The target was ureidoglycolate hydrolase from a Bacillota bacterium, possibly a single domain of the protein, and the binder was a nanobody.

Target sequence: MRVNPAEALGSLGKVYRMPGDIAGEVDAVKRAWAIGVFSGATGEDEVEVKIISVEDVEKTYEKLELHGSSPQIYAVLSGSVAVPAASELDDKVVEFYEVREGEAILVNAKVWHGGAVGIDVPAKVVVVLKKGTGEGDTKKMPLSSSVTFTKCGGGAIR

Starting nanobody: QVQLQESGGGLVQAGGSLRLSCAGSGRFFRLSITAWFRQAPGKEREFVSSIFEDIDFIVYRDSVKGRFTIARDNAANAVYLQMNSLKPEDTAVYYCAADADDKDEAYWGQGTQVTVSS

A model of the two together, with the target as the first chain:
């Protein structure tokens, strides 16, 4: 039984790859490729799929973000990350959730969360959102005090 | 130019009530998600309550549940914090903050002092 390379897919579909040696546009922790938008047959309810590389094992969060109508999936292809989430904007209730290789989490809409920070790096993470969430459906609000995650400390520092 | 203005603070005896207001001003500025924080002297700032654009999404810190009520008045472009059964430990400067649309930073008010005497 033969297995074709993904490039042989041709008109049956598309191949997406992480570009080689690229730098992130905004943050060394994240390199995102807007690699595709999943559309229904009529173009409704599109989703955006990104692959990012997470390399930093320490991150300070002064604010969190919330999406009004879109959940956010973090699926870990390799390595592992921590994802902060909270029900309220208080540093004392922010918790970090480890997502290991082969795992995924879905953070519900209207949940405060932040960008992933590395545990086993480099970590490759697929992030899925409704298309346009970053442009029009993201709220950013300060925490009562900042929260710092560091792997060397064995957890979050408040 | 956009501004948030808190008002309604003051001195009150324990068991009393105060109503704080956070009013947004500026041409075409509408309050979105809005949160109240407080900070007592020498202590860290802490979250008190938040209200989303949808009034069905309200959050309170545990220590104020049942005593404080947050509400919004879209016609007045304002958010209110009704504080009942006040305790000396509620003494703090109260700040409101609101999402700033296309900015990375929230808008903040200057704060209003609440002092609860025993």
């Amino acid at each position: 039984m033969r297995v074709n390379p993904a490039e042989a897919l041709g008109s049956l579909g598309k191949v997406y790859r992480m570009p080689g040696d690229i730098a992130g546009e905004v943050d060394a922790v994240k390199r995102a490729w807007a690699i595709g938008v999943f559309s229904g047959a009529t173009g409704e309810d599109e989703v955006e799929v990104k692959i990012i590389s997470v390399e930093d094992v320490e991150k300070t969060y002064e604010k969190l973000e919330l999406h009004g109508s879109s959940p956010q999936i973090y699926a870990v292809l390799s390595g592992s990350v921590a994802v902060p989430a909270a029900s309220e904007l208080d540093d004392k209730v922010v918790e970090f959730y480890e997502v290991r290789e082969g795992e995924a989490i879905l953070v519900n809409a209207k949940v405060w969360h932040g960008g992933a920070v590395g545990i086993d790096v480099p970590a490759k993470v697929v992030v899925v959102l409704k298309k346009g969430t970053g442009e029009g459906d993201t709220k950013k609000m300060p925490l009562s005090s900042s929260v710092t995650f560091t792997k060397c400390g064995g957890g979050a520092i408040r | 130019q956009v501004q948030l203005q808190e008002s309604g603070g003051g001195l009150v005896q324990a068991g009393g009530s105060l109503r704080l207001s956070c009013a947004g001003s500026g041409r075409f500025f509408r309050l979105s998600i809005t949160a109240w924080f407080r900070q007592a002297p020498g202590k860290e700032r802490e979250f008190v309550s938040s209200i989303f654009e949808d009034i069905d999404f309200i959050v309170y810190r545990d220590s104020v549940k049942g005593r404080f009520t947050i509400a919004r008045d879209n016609a007045a472009n304002a958010v209110y914090l009704q504080m009942n059964s006040l305790k000396p430990e509620d003494t703090a400067v109260y700040y409101c903050a609101a999402d700033a649309d296309d900015k990375d930073e929230a808008y903040w008010g200057q704060g209003t002092q609440v002092t609860v005497s025993s």

Residues are numbered sequentially along each chain, without an antibody numbering scheme. The site centred on a target strand, T138 to P142, where the lysines K139 and K140 preceded the hydrophobic M141. It also took in L66, K110, W112 and a largely acidic stretch from E88 to D91.

The starting nanobody used its framework as well as its CDR loops. Its F37 and F47 lay against target L89, its W108 covered P142, and its E44 and R61 formed salt bridges with K92 and D90. CDR1 and CDR3 met the strand, while CDR2 reached L66, K110 and K139. All structures and outcomes here came from computer prediction, and nothing was measured in a laboratory.

## Step 1: F57L

Binder F57, in CDR2, rested against target K110 and was replaced by leucine. Computed binding stayed about level, and the starting design remained the current lead. Leucine still lay against K110, suggesting that this contact did not require an aromatic ring.

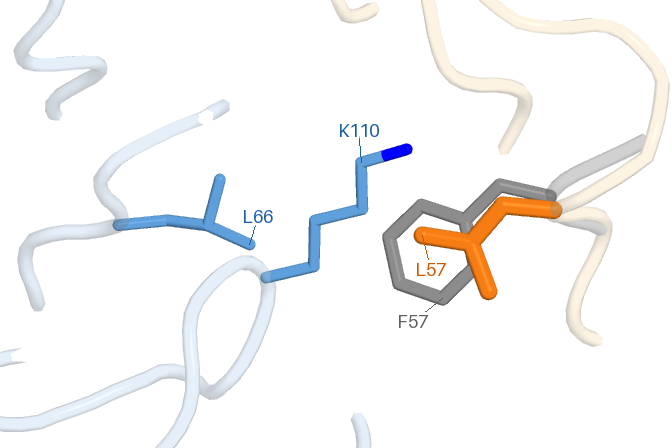
Binder edit F57L near target L66 and K110, with the old side chain in gray, the new one in orange and target residues in blue. Throughout, dashed lines are the polar contacts of just the one model drawn; the discussion ignores those that don't recur across predictions.

## Step 2: A98I

In CDR3, binder A98 only grazed target M141 and was changed to isoleucine. Computed binding went down sharply, and the edit was dropped. Isoleucine gained no firmer contact with M141, while binder I33 and E53 both lost their hold on target K139. The branched side chain may have lacked room and displaced neighbouring loops.

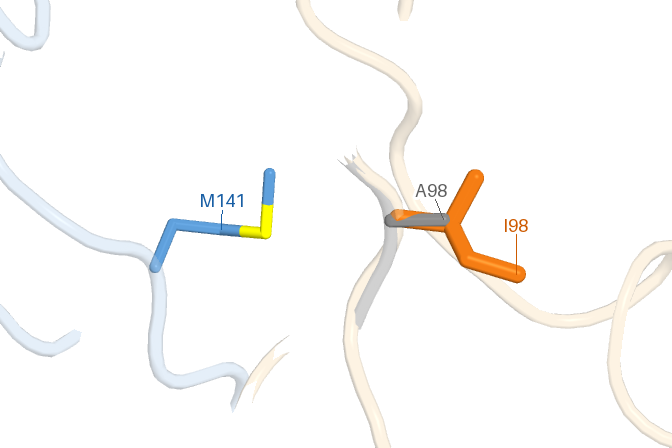
Binder edit A98I beside target M141.

## Step 3: F57Y

Binder F57, the neighbour of target K110, became tyrosine. There was no real change in computed binding, so the current lead stood. Tyrosine touched K110 only lightly, and its added hydroxyl appeared to offer no advantage.

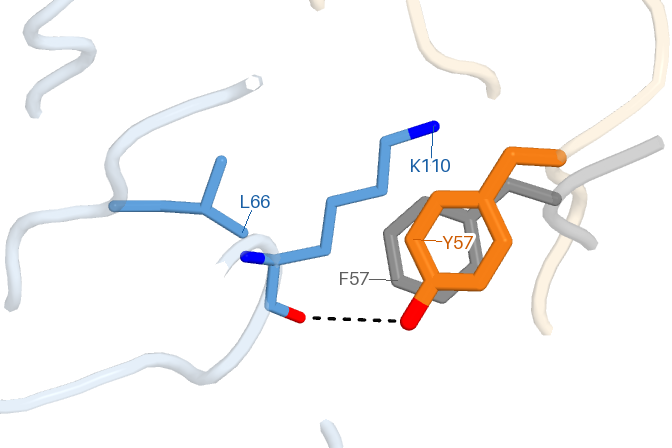
Binder edit F57Y with target L66 and K110.

## Step 4: F57A, D99E and K103N

This step combined F57A in CDR2 with D99E and K103N in CDR3. Binder F57 had contacted target K110, D99 had leaned on K139 and hydrogen-bonded to the K140 backbone, and K103 had brushed K140.

Computed binding went down, and none of the edits was kept. A57 and N103 made no lasting contact. E99 formed a salt bridge with target K139 but lacked the backbone hydrogen bond, and binder E53 lost its own bridge to that lysine. The new charge pair probably did not repay these losses, although the edits could not be judged separately.

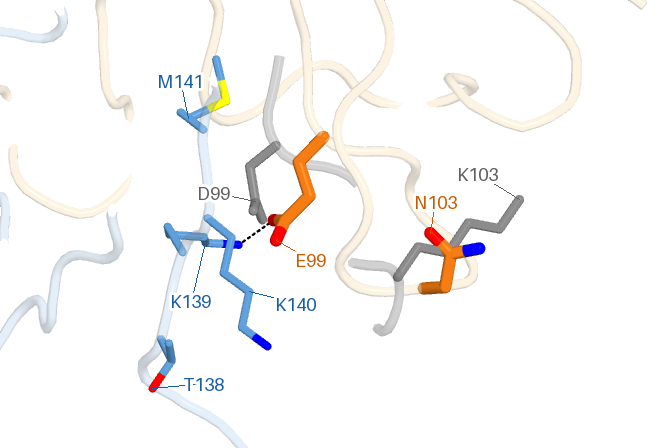
Binder edits D99E and K103N along target T138 to M141.

## Step 5: I33V

Binder I33, in CDR1, sat against target W112, K139 and M141 and was shortened to valine. Computed binding went up, making this variant the current lead.

Valine retained K139 and M141 but no longer lay against W112 in this model. Elsewhere, binder F37 gained contact with target L143, and binder I55 with target K110. Removing one carbon while staying hydrophobic may have let the surrounding surfaces settle closer together.

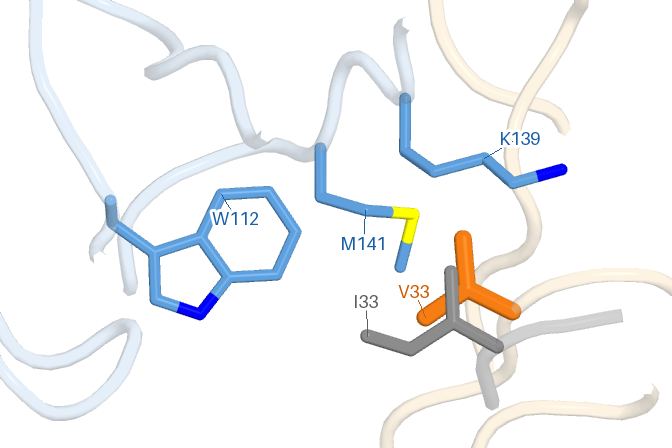
Binder edit I33V among target W112, K139 and M141.

## Step 6: F52L, I55L and A100D

The edits were F52L and I55L in CDR2 and A100D in CDR3. In the current lead, binder F52 touched target L66, W112 and K139, I55 touched K110, and A100 had no regular partner.

Computed binding hardly moved, and the set was left behind. L52 kept only L66, L55 added target G68, and D100 found no partner. Binder D104 gained packing against target K140, but A97 lost contact with P142 and D99 lost its backbone hydrogen bond. Gains and losses may have cancelled.

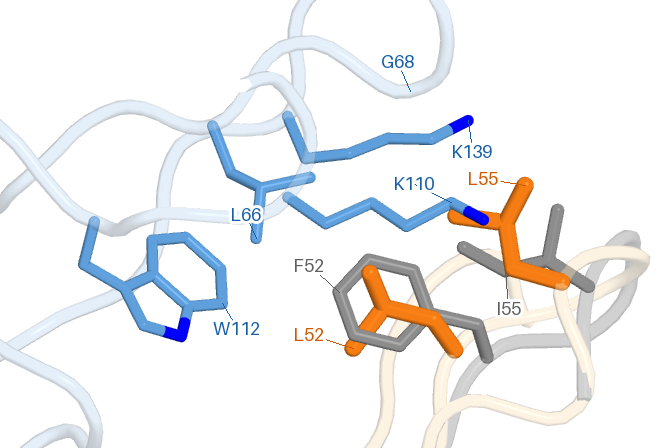
Binder edits F52L and I55L with target L66, G68, K110, W112 and K139.

## Step 7: I55F, F57Y and D99Y

Here I55F and F57Y changed the binder residues resting on target K110. D99Y replaced the aspartate that touched target K139 and bonded to the K140 backbone. Together they sent computed binding up, and all three joined V33 in the current lead.

F55 reached target G68 as well as K110, and Y57 stayed on K110. Y99 lay along K139, K140 and M141 and hydrogen-bonded to the T138 backbone. Tyrosine can suit such a strand because its ring covers methionine and the hydrocarbon stems of lysines while its hydroxyl meets a backbone group. These gains plausibly outweighed the lost contacts of binder F37 with target L143 and binder D104 with target K63, but this step isolated no single edit.

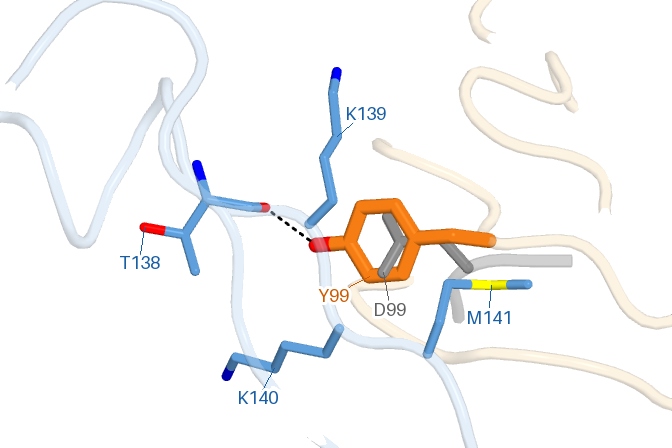
Binder edit D99Y against target T138, K139, K140 and M141.

## Step 8: I58K

Binder I58, a CDR2 residue with no consistent target contact, became lysine. The result was a steep drop in computed binding, and isoleucine was retained.

Lysine did not engage the target either. Binder V59 gained contact with target E88 and D104 regained its hydrogen bond to K63, so the contacts did not explain the drop. One possibility was that I58 supported the nanobody's own structure.

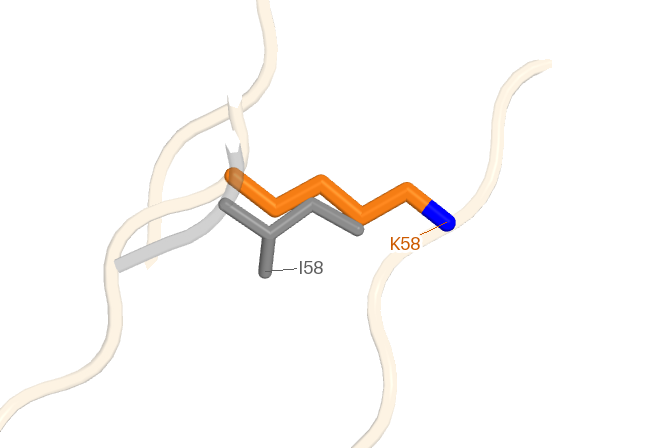
Binder edit I58K, with no target residue near enough to be drawn.

## Step 9: F52V, F55W and D104Q

This variant carried F52V, F55W and D104Q. Beforehand, binder F52 met target L66, W112 and K139, F55 met G68 and K110, and D104 in CDR3 formed a salt bridge with K140.

Computed binding was essentially unchanged, as was the current lead. V52 merely skimmed L66, and Q104 exchanged the salt bridge for a faint contact with target E135. W55, however, spread across target L66, H67, G68 and K110. Its larger ring may have compensated for what the other edits gave up.

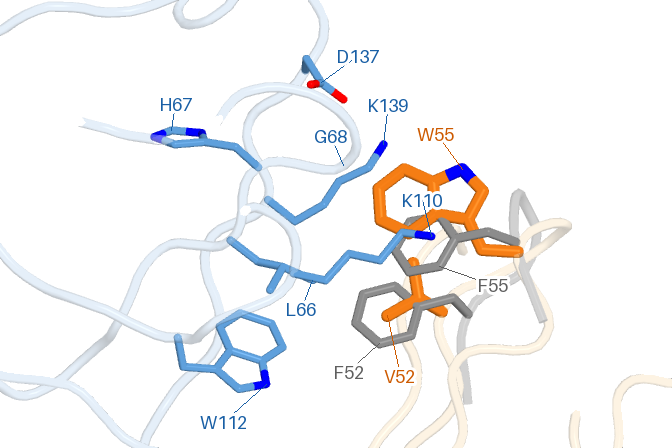
Binder edits F55W and F52V near target L66, H67, G68, K110, W112 and K139.

## Step 10: S32E, F52M and Y99V

The edits S32E, F52M and Y99V all altered binder residues touching target K139. S32, in CDR1, hydrogen-bonded to it, F52 also touched L66 and W112, and Y99 ran along the strand to bond with the T138 backbone.

Computed binding fell, and the variant was set aside. E32 formed a salt bridge with K139, while binder D54 lost its own. M52 kept only L66, and V99 lost T138 and K140. Binder E105 gained bridges to target K63 and K140, as D104 swapped its K140 bridge for a backbone hydrogen bond. As in step 4, new charge pairs came at the expense of old ones and apparently could not offset the other losses.

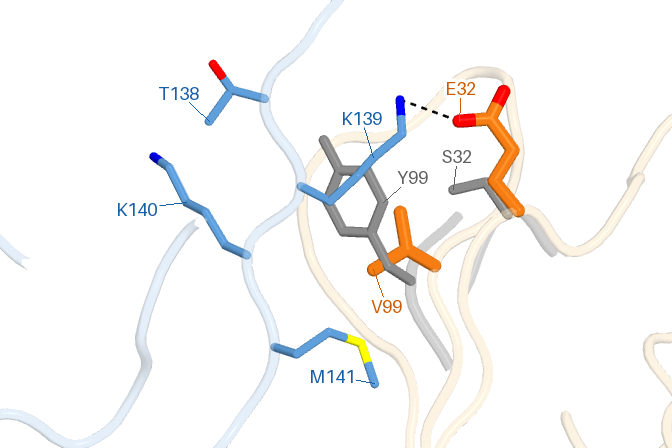
Binder edits Y99V and S32E beside target T138 to M141.

## Step 11: F52L, D54E and D104E

F52L replaced the binder ring facing target L66, W112 and K139. D54E in CDR2 and D104E in CDR3 lengthened the aspartates paired with target K139 and K140, respectively.

Computed binding went down a long way, and the edits were discarded. The nanobody could not be placed reliably, so no new contacts could be read. F52L had been tolerated within step 6, which cast suspicion on the longer acids without proving the case. Salt bridges depend on reach as well as charge.

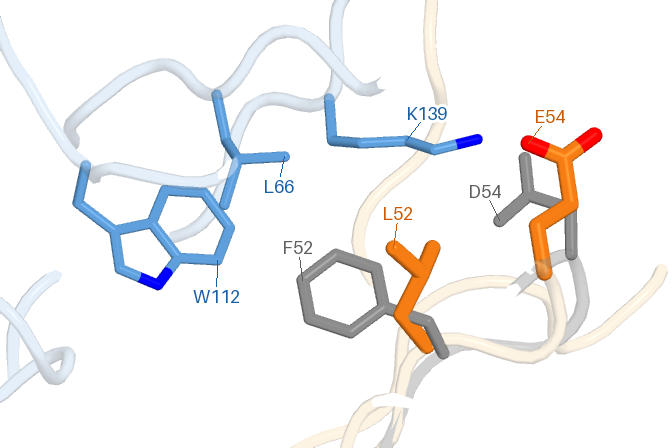
Binder edits F52L and D54E, overlaid on the earlier design's pose, with target L66, W112 and K139.

## Step 12: A98V

Binder A98, still in slight contact with target M141, became valine. This lowered computed binding greatly, so alanine stayed. No dependable binding arrangement emerged. With valine and isoleucine each costly as a lone edit, the position seemed too tight for a branched side chain.

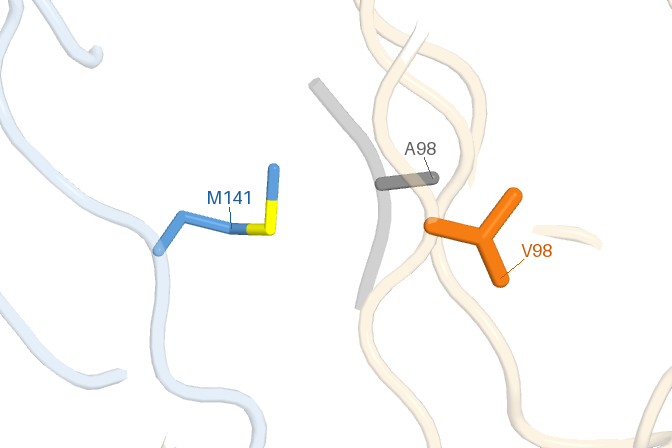
Binder edit A98V next to target M141.

## Step 13: Y99F

Binder Y99 covered target K139 to M141 and bonded to the T138 backbone, and Y99F removed only its hydroxyl. Computed binding plunged, and the current lead kept tyrosine.

The variant's placement was too uncertain to assign contacts, but the edit pointed to the hydroxyl as an anchor. Aspartate had also bonded to the strand backbone from this position, whereas glutamate and valine, both in variants that lost ground, had not.

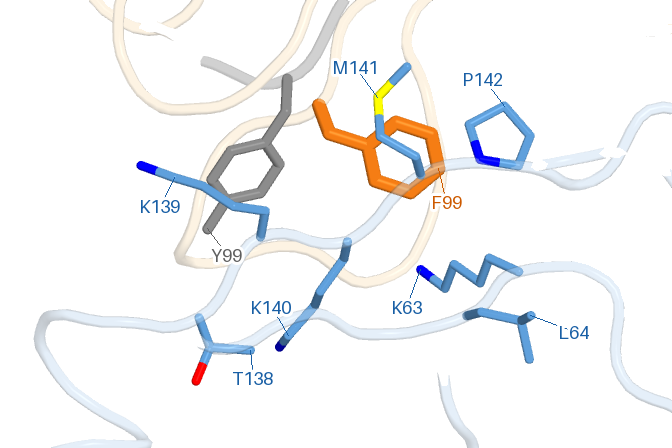
Binder edit Y99F, superimposed on the earlier design's pose, with target K63, L64 and T138 to P142.

## Step 14: S32G, Y57F and V59M

S32G, Y57F and V59M were made together. Binder S32 had hydrogen-bonded to target K139, Y57 had rested on K110, and V59 in CDR2 had lightly touched S87 and E88.

A large fall in computed binding followed, and nothing was carried forward. G32 lost contact with the target, F57 kept K110, and M59 reached target W112. The bridge between binder E44 and target K92 also disappeared. Since phenylalanine and tyrosine had been interchangeable in step 3, the missing serine or the bulkier methionine was the likelier cause.

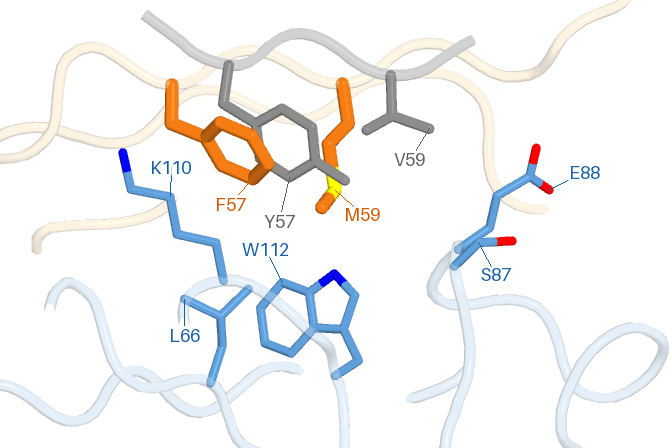
Binder edits V59M and Y57F with target L66, S87, E88, K110 and W112.

## Step 15: A35S, D54A and Y99L

This step joined A35S in CDR1 with D54A and Y99L. Binder A35 had grazed target L89 and M141, D54 had paired with K139, and Y99 had spanned T138 to M141.

Computed binding went down heavily, leaving the current lead in place. The prediction gave no trustworthy complex. Leucine, like phenylalanine, lacked a hydroxyl for the T138 backbone, which may have been enough, though the lost charge at 54 or the added polarity at 35 could have contributed.

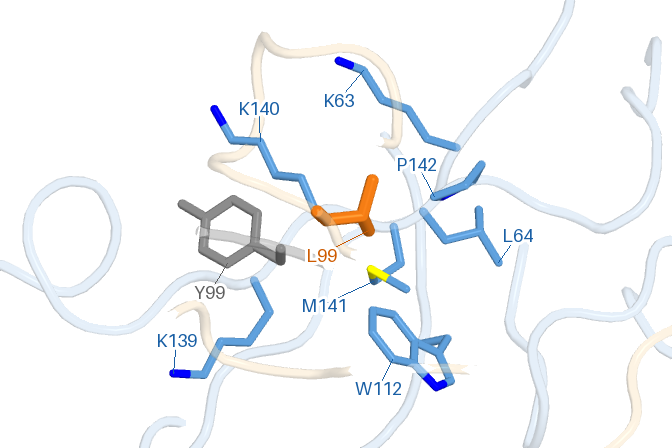
Binder edit Y99L, placed on the earlier design's pose, near target K63, L64, W112 and K139 to P142.

## Step 16: F52L, Y57F and D102S

The edits were F52L, Y57F and D102S. Binder F52 had contacted target L66, W112 and K139, Y57 had contacted K110, and D102 in CDR3 had no persistent partner.

Computed binding held roughly steady, and the edits were not adopted. L52 retained only L66, F57 stayed on K110, and S102 remained unengaged. New contacts of binder F37 with target L143 and binder A106 with target M141 may have balanced the reduced packing at 52 and the approach of binder R30 to the similarly charged target K139. This result also made F52L and Y57F less likely explanations for steps 11 and 14.

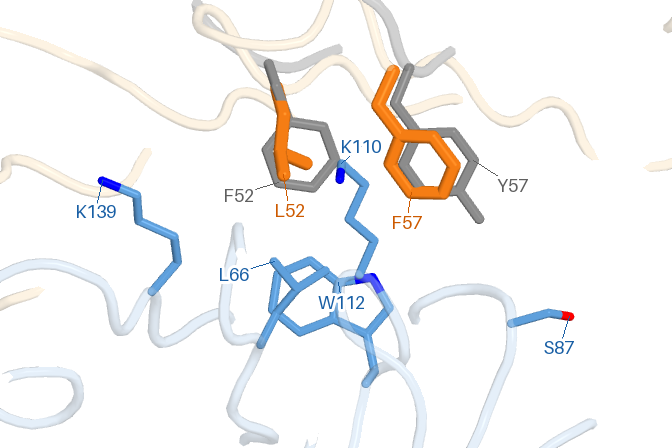
Binder edits F52L and Y57F among target L66, S87, K110, W112 and K139.

## The resulting design and what the target favored

The best design overall came from step 7 and carried I33V, I55F, F57Y and D99Y. Its computed binding exceeded that of the start, and its interface was predicted with confidence.

Final nanobody: QVQLQESGGGLVQAGGSLRLSCAGSGRFFRLSVTAWFRQAPGKEREFVSSIFEDFDYIVYRDSVKGRFTIARDNAANAVYLQMNSLKPEDTAVYYCAAYADDKDEAYWGQGTQVTVSS

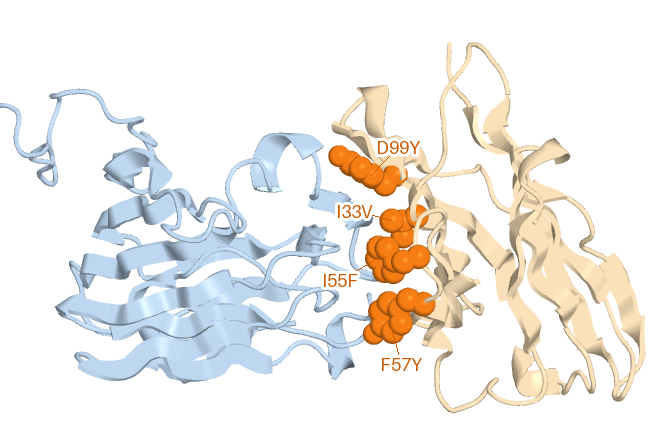
The whole final complex, with the target in pale blue, the binder in pale orange and side chains that differ from the start as orange spheres.

The predictions favored a binder that both covered the target's T138 to M141 strand and hydrogen-bonded to its backbone. Tyrosine at binder position 99 did both, alongside a compact hydrophobic valine at 33 and a small alanine at 98. Short polar side chains met the strand's lysines, with binder S32, D54 and D101 at target K139 and binder D104 at K140. Framework residues F37, F47 and W108 supplied aromatic packing, and E44 and R61 supplied salt bridges, though none of these was varied.

The target surface around L66, G68 and K110 was more forgiving. The best design presented aromatic rings at binder positions 52, 55 and 57, but leucine served about as well at 57, and smaller hydrophobic residues at 52 were tolerated in some combinations.

The clearest changes to avoid, by these predictions, were branching at binder position 98, removing the hydroxyl of Y99 and placing lysine at 58. Less certainly, since they were tried only in combination, the predictions also argued against replacing S32 or D54, enlarging V59 and lengthening the acids that faced the target's lysines.